Nanobody variants against the HKU1 macro domain

How does a binder grip a surface where a β-strand runs beside helices, and greasy side chains mingle with charged ones? Covering nonpolar groups is favorable, but polar groups that lose their water need new partners. That is the problem posed by this site on the macro domain of replicase polyprotein 1ab from human coronavirus HKU1.

Target sequence: ELAQLYGLCITPNVCFVKGDIINVARLVKADVIVNPANGHMLHGGGVAKAIAVAAGKKFSKETAAMVKSKGVCQVGDCYVSTGGKLCKTILNIVGPDARQDGRQSYVLLARAYKHLNNYDCCLSTLISAGIFSVPADVSLTYLLGVVDKQVILVSNNKEDFDIIQKCQITSV

Starting nanobody: QLQLVESGGGLVQAGGSMRLSCAASGTTIINNMGWHRQAPGKQRELVARIENGSTDYDDSVKGRFTISRDNTKNTVYLQMNSLKVEDTAVYYCAALAERPGLPPNTLKLYWGQGTQVTVSS

Modelled complex:
């Protein structure tokens, strides 16, 4: 599937793309994009900010309204919204913050990644990597172990590229 | 490594036509190609994309612009008709293609250098 469409991937169901997440999402016409959100849906930095800017004000208002009606999204959980101007659907997933969640980070990360299994193909970054301080190789390990559906994994980071090389599985 | 070279830009009067070309060299597998544009003070935006014969267009250019691909030459074209002053921008070719070297079997988003299109009234 993804390997035949976009060349060889990390595994049969996961393909890594080096590039800016927004430009990649638009070029492939991604239907479902994972937003690495916080529980308050305050899309103020990093990938979350880039997604909110690209999706537009309607998306930001929608996710804020969800917090008002359903409360703070718990770590490991997902608020599913429209994607505004960017895509059809955004999975607003709250990954663990290693500085706050400690050893629970691994259970919560598994829970976070399980949400991707509800969709045929998701475009995502490594959940909780970066500012949430989960090591990228740990996040990748959980993605590869937990998600059975197709994933386009996007990063513009050399460290991520090196980690993926170590985990790469030759499909041919 | 993949190189993308745009050509065909320049000055054109409103209502006129122009054809942009983007030649790709260096890699054998290019699955997605497209054209983006960036007007002064604005963000780069997708204009048109082509994937395995399937095309999509931004609403502002539907019916006026046509993207096409010649696989024998590894070249993508953007035919622009009924040009408007609002179409003035730097146009960039983009491709999603395999990255040579390490790690093998990854994809990368590649960009051309851009070509200026100026539509005068």
């Amino acid at each position: 599937e993804l390997a035949q469409l976009y060349g060889l991937c990390i595994t049969p169901n996961v393909c890594f793309v080096k590039g800016d997440i927004i430009n990649v999402a638009r070029l492939v016409k991604a239907d479902v994009i994972v937003n690495p959100a916080n529980g308050h849906m305050l899309h103020g930095g990093g990938v979350a900010k880039a997604i909110a800017v690209a999706a537009g004000k309607k998306f930001s208002k929608e996710t804020a309204a969800m917090v008002k009606s359903k409360g703070v999204c718990q770590v490991g959980d997902c608020y599913v919204s429209t994607g505004g101007k960017l895509c059809k659907t955004i999975l607003n997933i709250v990954g663990p913050d290693a500085r706050q969640d400690g050893r629970q980070s691994y259970v919560l990360l598994a829970r976070a990644y399980k949400h991707l299994n509800n969709y045929d193909c998701c475009l995502s970054t490594l959940i909780s990597a970066g500012i949430f301080s989960v090591p990228a190789d740990v996040s990748l390990t959980y993605l590869l172990g937990v998600v059975d559906k197709q994933v386009i994994l996007v990063s513009n980071n050399k460290e991520d590229f090196d980690i993926i090389q170590k985990c790469q599985i030759t499909s041919v | 490594q993949l190189q993308l070279v745009e050509s065909g830009g320049g000055l054109v009067q409103a209502g006129g036509s122009m054809r942009l070309s983007c030649a790709a060299s260096g890699t054998t597998i290019i699955n997605n190609m497209g054209w983006h544009r960036q007007a002064p003070g604005k963000q780069r935006e997708l204009v048109a994309r082509i994937e395995n014969g399937s095309t999509d267009y931004d609403d502002s250019v539907k019916g006026r612009f046509t993207i096409s691909r010649d696989n024998t030459k590894n070249t993508v074209y953007l035919q622009m008709n009924s040009l408007k002053v609002e179409d003035t921008a730097v146009y960039y070719c983009a491709a999603l293609a395999e990255r040579p070297g390490l790690p093998p079997n990854t994809l990368k988003l590649y960009w051309g250098q851009g070509t200026q299109v100026t539509v005068s009234s």

All structures and binding changes here are computed, with nothing measured at the bench. Numbering runs sequentially along each chain and follows no antibody scheme. Every swap is in the binder, and each candidate is built on and compared with the best design so far.

1. What do G34L and P103V do, where Gly34 in CDR1 grazes target Leu27 and Pro103 in CDR3 rests on target Gln165? Prediction: Computed binding goes down sharply, and the starting design stays. The binder cannot be placed reliably, so contacts offer no explanation.

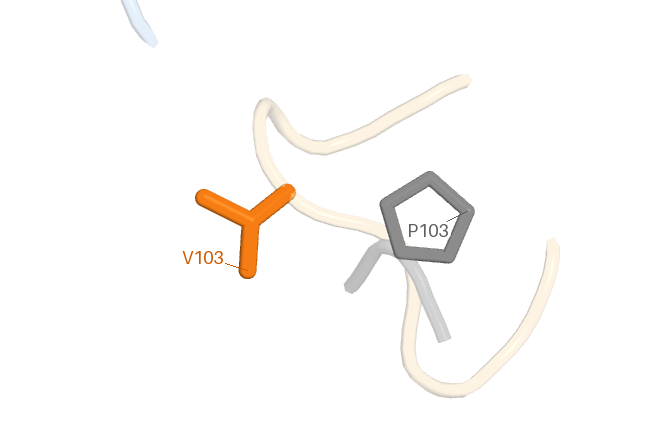
P103V with the old binder overlaid on the new pose and no target residue near enough to draw; close-ups show old side chains gray, new ones orange and target residues blue. The close-ups each come from a single predicted structure, whose polar contacts are dashed; the description keeps to bonds found in a majority of the models.

2. What about P104S and T106F in CDR3, where Pro104 has no regular partner and Thr106 touches target Phe16? Prediction: This candidate is predicted to bind far better, and both swaps are kept. Ser104 makes no lasting contact, while Phe106 reaches from the target's strand residue Phe16 to its helix residues Phe161, Ile164, Gln165 and Gln168. The ring probably covers surface that threonine cannot reach, though neither swap is tested alone.

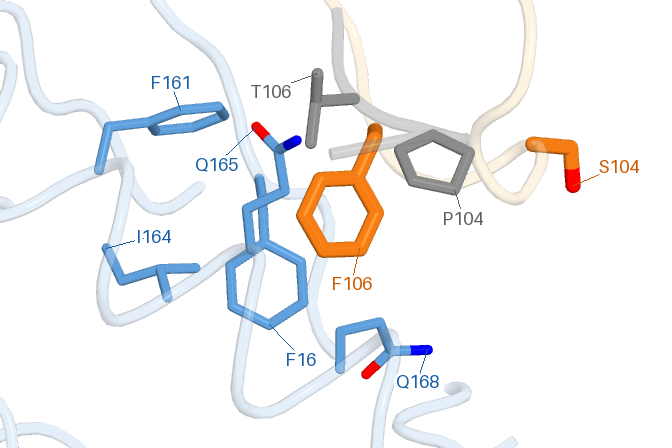
T106F and P104S, with target Phe16, Phe161, Ile164, Gln165 and Gln168.

3. How do R49W, R99L and N105L fare? Arg49 in CDR2 lies against target Leu27 and Lys29, hydrogen-bonding to the former's backbone. In CDR3, Arg99 touches target Phe161 near Lys18, and Asn105 hydrogen-bonds to the target backbone at Thr11, Val14 and Phe16. Prediction: The predicted effect is strongly negative. No dependable pose emerges, so lost hydrogen bonds are only a possible cause.

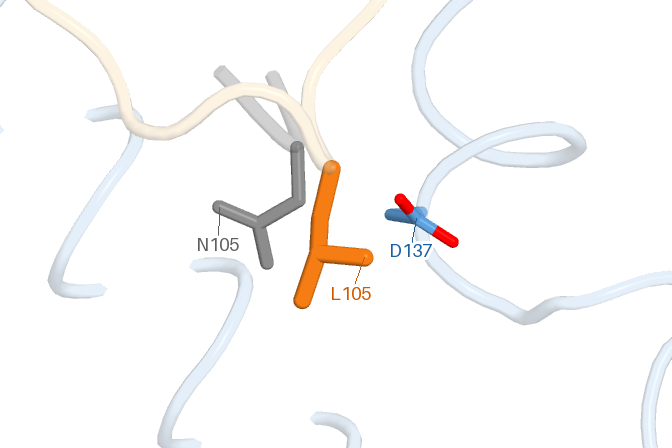
N105L, with the old binder overlaid on the new pose, and target Asp137.

4. What follows from N32Y and F106T, where Asn32 in CDR1 meets target Leu27 and Phe106 spans the target's strand and helix? Prediction: Computed binding goes down steeply, leaving the pose uncertain. Removing the ring plausibly contributes, but the tyrosine may too.

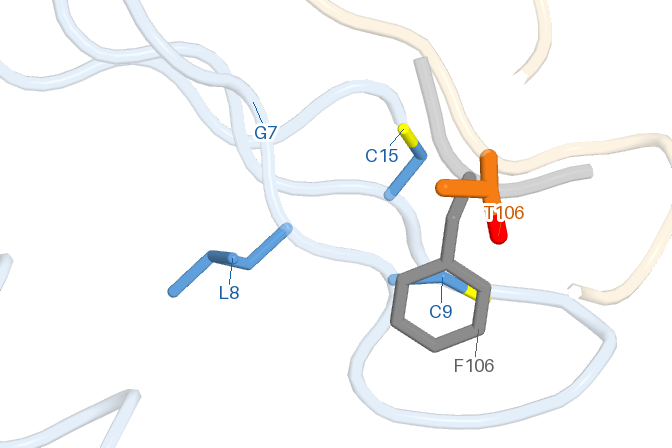
F106T in an overlay, with target Gly7, Leu8, Cys9 and Cys15.

5. And N32W, R49Y and F106V, which replace the binder's Asn32 and Arg49, both on target Leu27, and its ring on target Phe16 and Phe161? Prediction: The candidate is predicted to bind far worse. With no trustworthy placement, the loss cannot be traced to a particular contact.

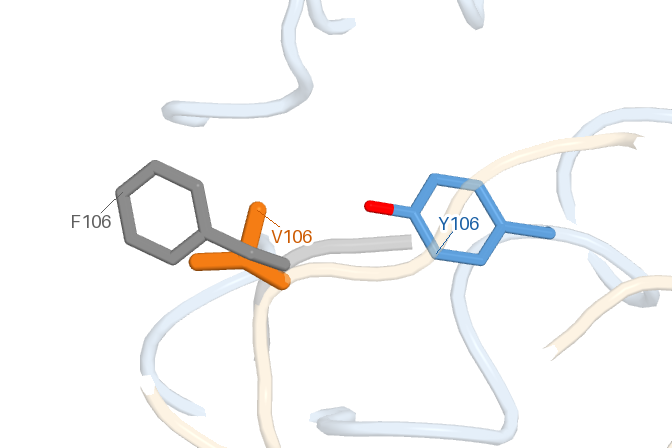
F106V in an overlay, with target Tyr106.

6. What do R49M and R99L do, replacing arginines that touch target Leu27 and Lys29, and target Phe161, respectively? Prediction: The predicted effect is again strongly negative, and the pose is unresolved. Methionine cannot donate arginine's side-chain hydrogen bond, which may be part of the reason.

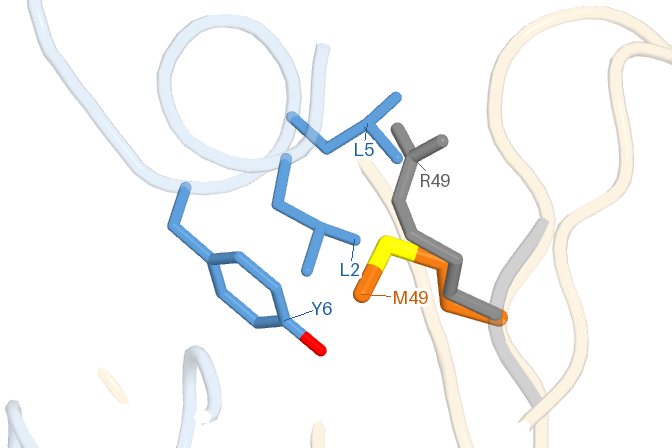
R49M in an overlay, with target Leu2, Leu5 and Tyr6.

7. How about N32L, N105W and L107W? Asn32 touches target Leu27, Asn105 bonds to the target backbone, and Leu107 lies on target Cys15 and Val17. Prediction: Computed binding goes down a long way. Yet contacts spread: Leu32 adds target Tyr6 and Val28, Trp105 meets target Ile10, Phe16 and Ile164, and Trp107 adds target Gly7 and Leu8. Backbone pairing survives, but position 105 loses its bonds to target Thr11 and Val14, perhaps outweighing the extra packing.

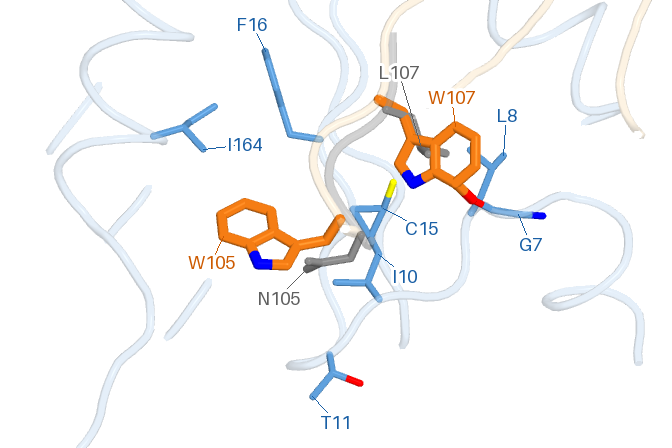
L107W and N105W, with target Gly7, Leu8, Ile10, Thr11, Cys15, Phe16 and Ile164.

8. What comes of N32Y and L102S, where Asn32 sits on target Leu27 and Leu102 in CDR3 on target Gln165? Prediction: This pair is predicted to bind far worse, with no reliable pose. Every candidate with an aromatic residue at binder position 32 fares similarly, hinting at limited room, though each carries other swaps.

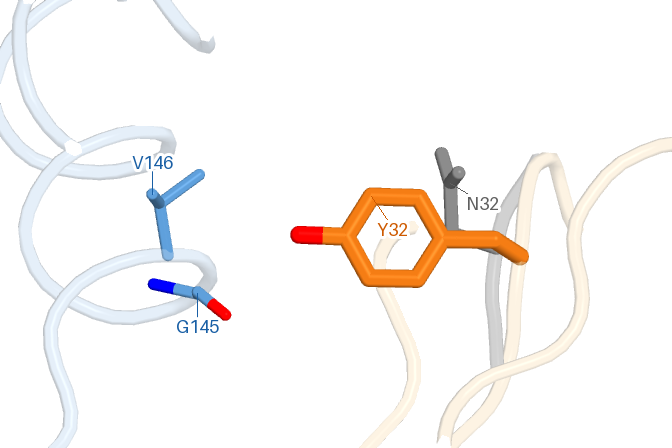
N32Y in an overlay, with target Gly145 and Val146.

9. What happens with I29E, N31I and N32I in CDR1, where only Asn32 has a steady partner, target Leu27? Prediction: Computed binding goes down. Glu29 stays free, both new isoleucines reach target Tyr6, and Ile32 adds target Val28. Meanwhile, binder Asn105 loses its bonds to target Val14 and Phe16, and Phe106 leaves target Ile164, so the CDR1 contacts may come at CDR3's expense.

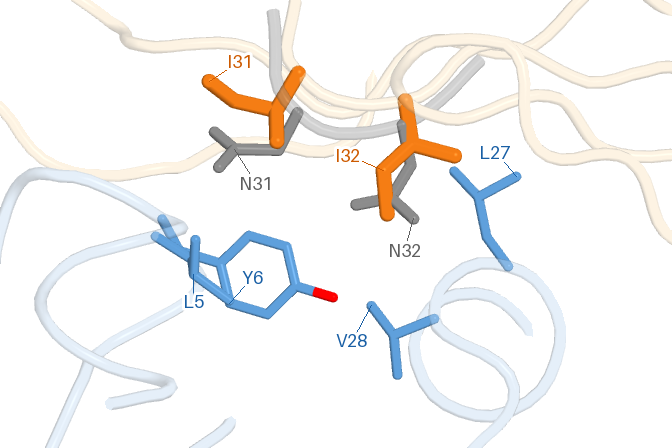
N32I and N31I, with target Leu5, Tyr6, Leu27 and Val28.

10. What if N32L and R49L put leucines in place of two polar neighbors of target Leu27? Prediction: The predicted effect is large and negative, and the binder's placement is unclear. All candidates lacking binder Arg49 share this result, suggesting that its hydrogen bond matters, although it is never swapped alone.

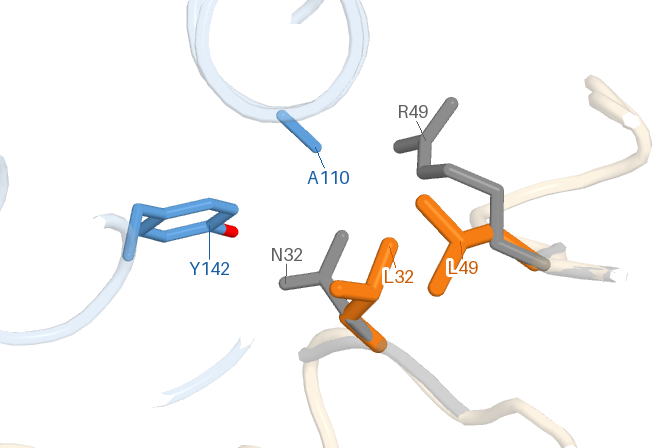
R49L and N32L in an overlay, with target Ala110 and Tyr142.

11. How do N31L, L107F and K108E fare? Asn31 has no regular partner, Leu107 covers target Cys15 and Val17, and Lys108 brushes target Lys18. Prediction: Computed binding goes up, making this the best design so far. Leu31 meets target Leu8, Phe107 keeps target Cys15 and the backbone pairing, and Glu108 settles against target Lys18. Binder Asn105 also gains packing against target Phe16. Placing an acid beside the lysine may help, but its share is unknown.

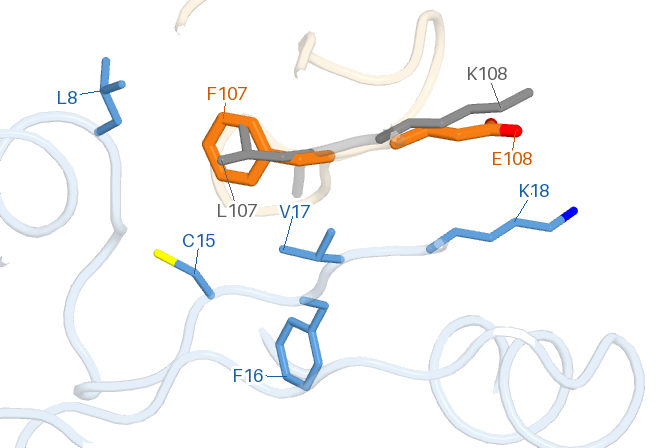
L107F and K108E, with target Leu8, Cys15, Phe16, Val17 and Lys18.

12. What about N32I, N52D and R99I? Asn32 touches target Leu27, Asn52 in CDR2 skims target Gln4, and Arg99 contacts target Phe161 and hydrogen-bonds to Gln165, close to the target's Lys18. Prediction: The candidate is predicted to bind better, and all three swaps carry forward. Ile32 covers target Leu27 and Val28, Asp52 has no lasting partner, and Ile99 keeps target Phe161. Relief of repulsion from Lys18 and added nonpolar packing may together outweigh the lost hydrogen bond.

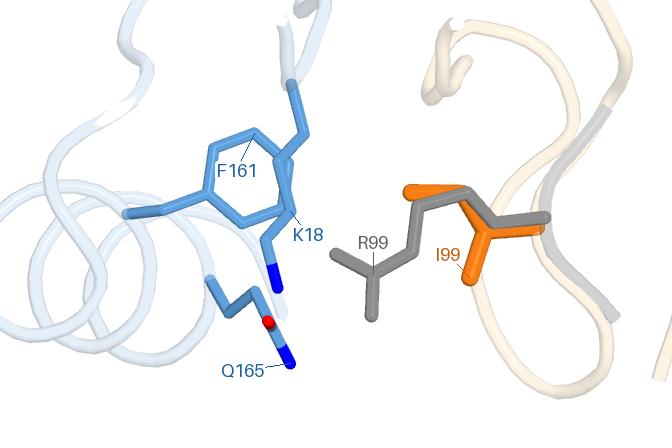
R99I, with target Lys18, Phe161 and Gln165.

13. What do L102S and F107L do, where Leu102 leans on target Gln165 and Phe107 on target Cys15 and Val17? Prediction: Computed binding is about level, so neither is kept. Ser102 hydrogen-bonds to that glutamine, and Leu107 makes the same contacts as phenylalanine, suggesting that this ring is dispensable.

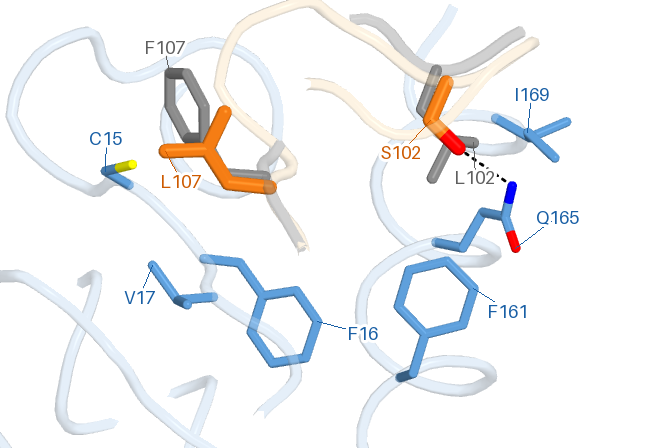
F107L and L102S, with target Cys15, Phe16, Val17, Phe161, Gln165 and Ile169.

14. And D52N and S54V in CDR2 with E98P in CDR3, all at positions without a consistent target contact? Prediction: The predicted effect is roughly neutral, and the best design so far stands. Asn52 and Pro98 only graze target Leu5 and Tyr6, respectively, while Val54 stays free. These positions seem peripheral.

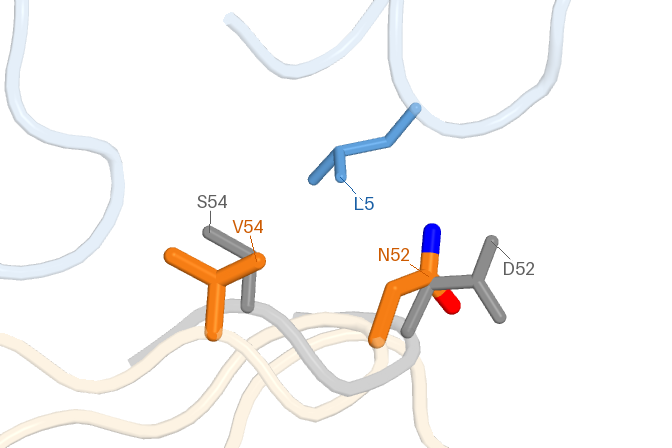
D52N and S54V, with target Leu5.

15. What follows from F107R and E108R, where Phe107 lies on target Cys15 and Val17, and Glu108 on target Lys18? Prediction: Computed binding hardly moves, and the swaps are not adopted. Arg107 retains target Cys15 and the backbone bonds to target Phe16 and Lys18, while Arg108 rests against that lysine despite their like charges. Backbone pairing may matter more here than charge.

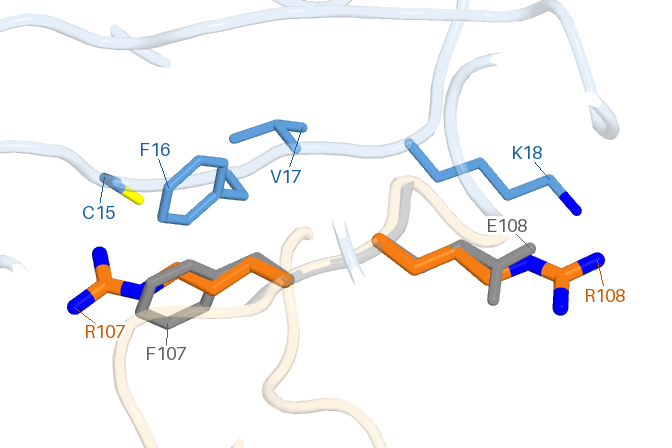
F107R and E108R, with target Cys15, Phe16, Val17 and Lys18.

16. How about D52N, E98P and F107H, where only Phe107 has steady contacts, along the target strand from Cys15 to Lys18? Prediction: This candidate is predicted to bind about equally well and is set aside. Asn52 and Pro98 make little or no contact. His107 touches target Leu8 and hydrogen-bonds to the backbone of target Gly7, while its own backbone stays paired, which probably explains the tolerance.

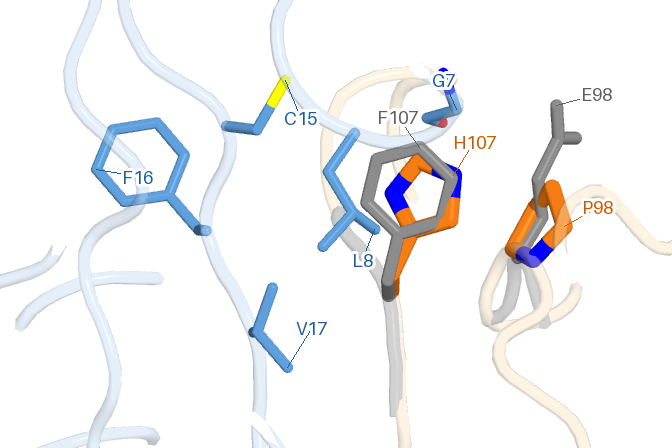
F107H and E98P, with target Gly7, Leu8, Cys15, Phe16 and Val17.

17. What comes of P103Y and F107A, where Pro103 now lacks a regular partner and Phe107 covers target Cys15 and Val17? Prediction: The predicted effect is negative. Tyr103 reaches target Gln168 and Val172, and Ala107 keeps its backbone bonds but loses the packing. Binder Phe106 also loses target Phe161. Alanine may be too small, or the tyrosine may shift the loop.

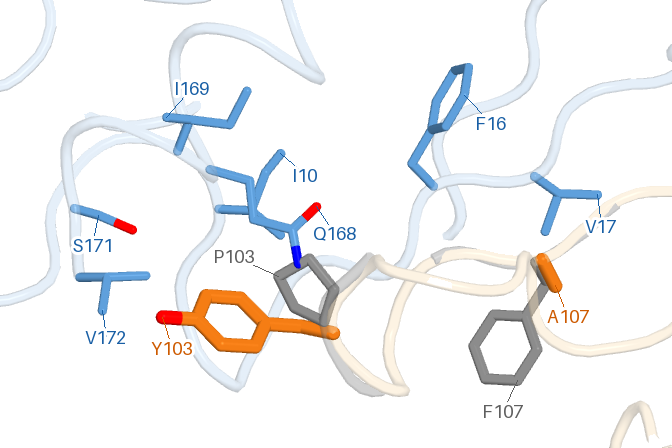
F107A and P103Y, with target residues including Phe16, Val17, Gln168 and Val172.

The best design overall is candidate 12, which is predicted to bind far better than the start and has a confidently modelled interface. It carries N31L, N32I, N52D, R99I, P104S, T106F, L107F and K108E.

Final sequence: QLQLVESGGGLVQAGGSMRLSCAASGTTIILIMGWHRQAPGKQRELVARIEDGSTDYDDSVKGRFTISRDNTKNTVYLQMNSLKVEDTAVYYCAALAEIPGLPSNFFELYWGQGTQVTVSS

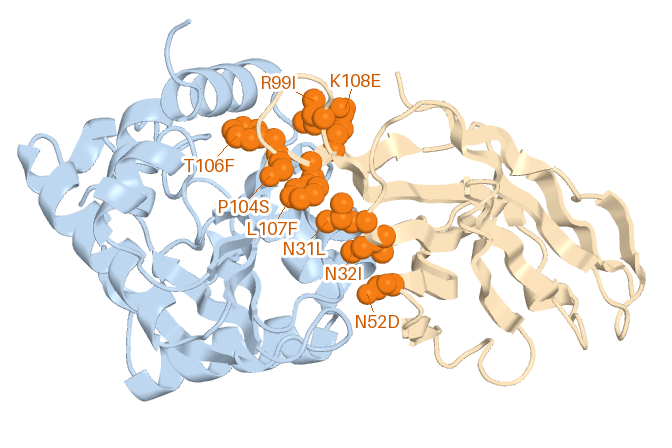
The whole final complex, with the target pale blue, the binder pale orange and side chains that differ from the start as orange spheres.

What does this target want from a binder? The predictions favor a CDR3 that pairs with the target's strand, using the backbone of binder positions 105, 107 and 109 to bond to target Phe16 and Lys18. They favor a phenylalanine at 106 to bridge strand and helix, and an asparagine at 105 to bond to the target backbone. Position 107 accepts leucine, phenylalanine, arginine or histidine, and 108 tolerates either charge in the combinations tried.

Around target Leu27, the predictions favor keeping binder Arg49 and its hydrogen bond, with a modest nonpolar residue such as isoleucine at 32, although that choice depends on the accompanying swaps. An uncharged side chain at 99 appears to suit target Phe161. Binder Asp56 forms a salt bridge with target Lys29, and framework Leu46 and Trp111 touch target Arg26 and Asn23, but these are never varied.

The predictions argue against replacing binder Arg49, Asn105 or Phe106, against aromatics at 32, and against tryptophan or alanine at 107, with the caution that all this evidence comes from combined swaps. Extra contacts seem a poor trade when they disturb CDR3's hold on the strand and helix.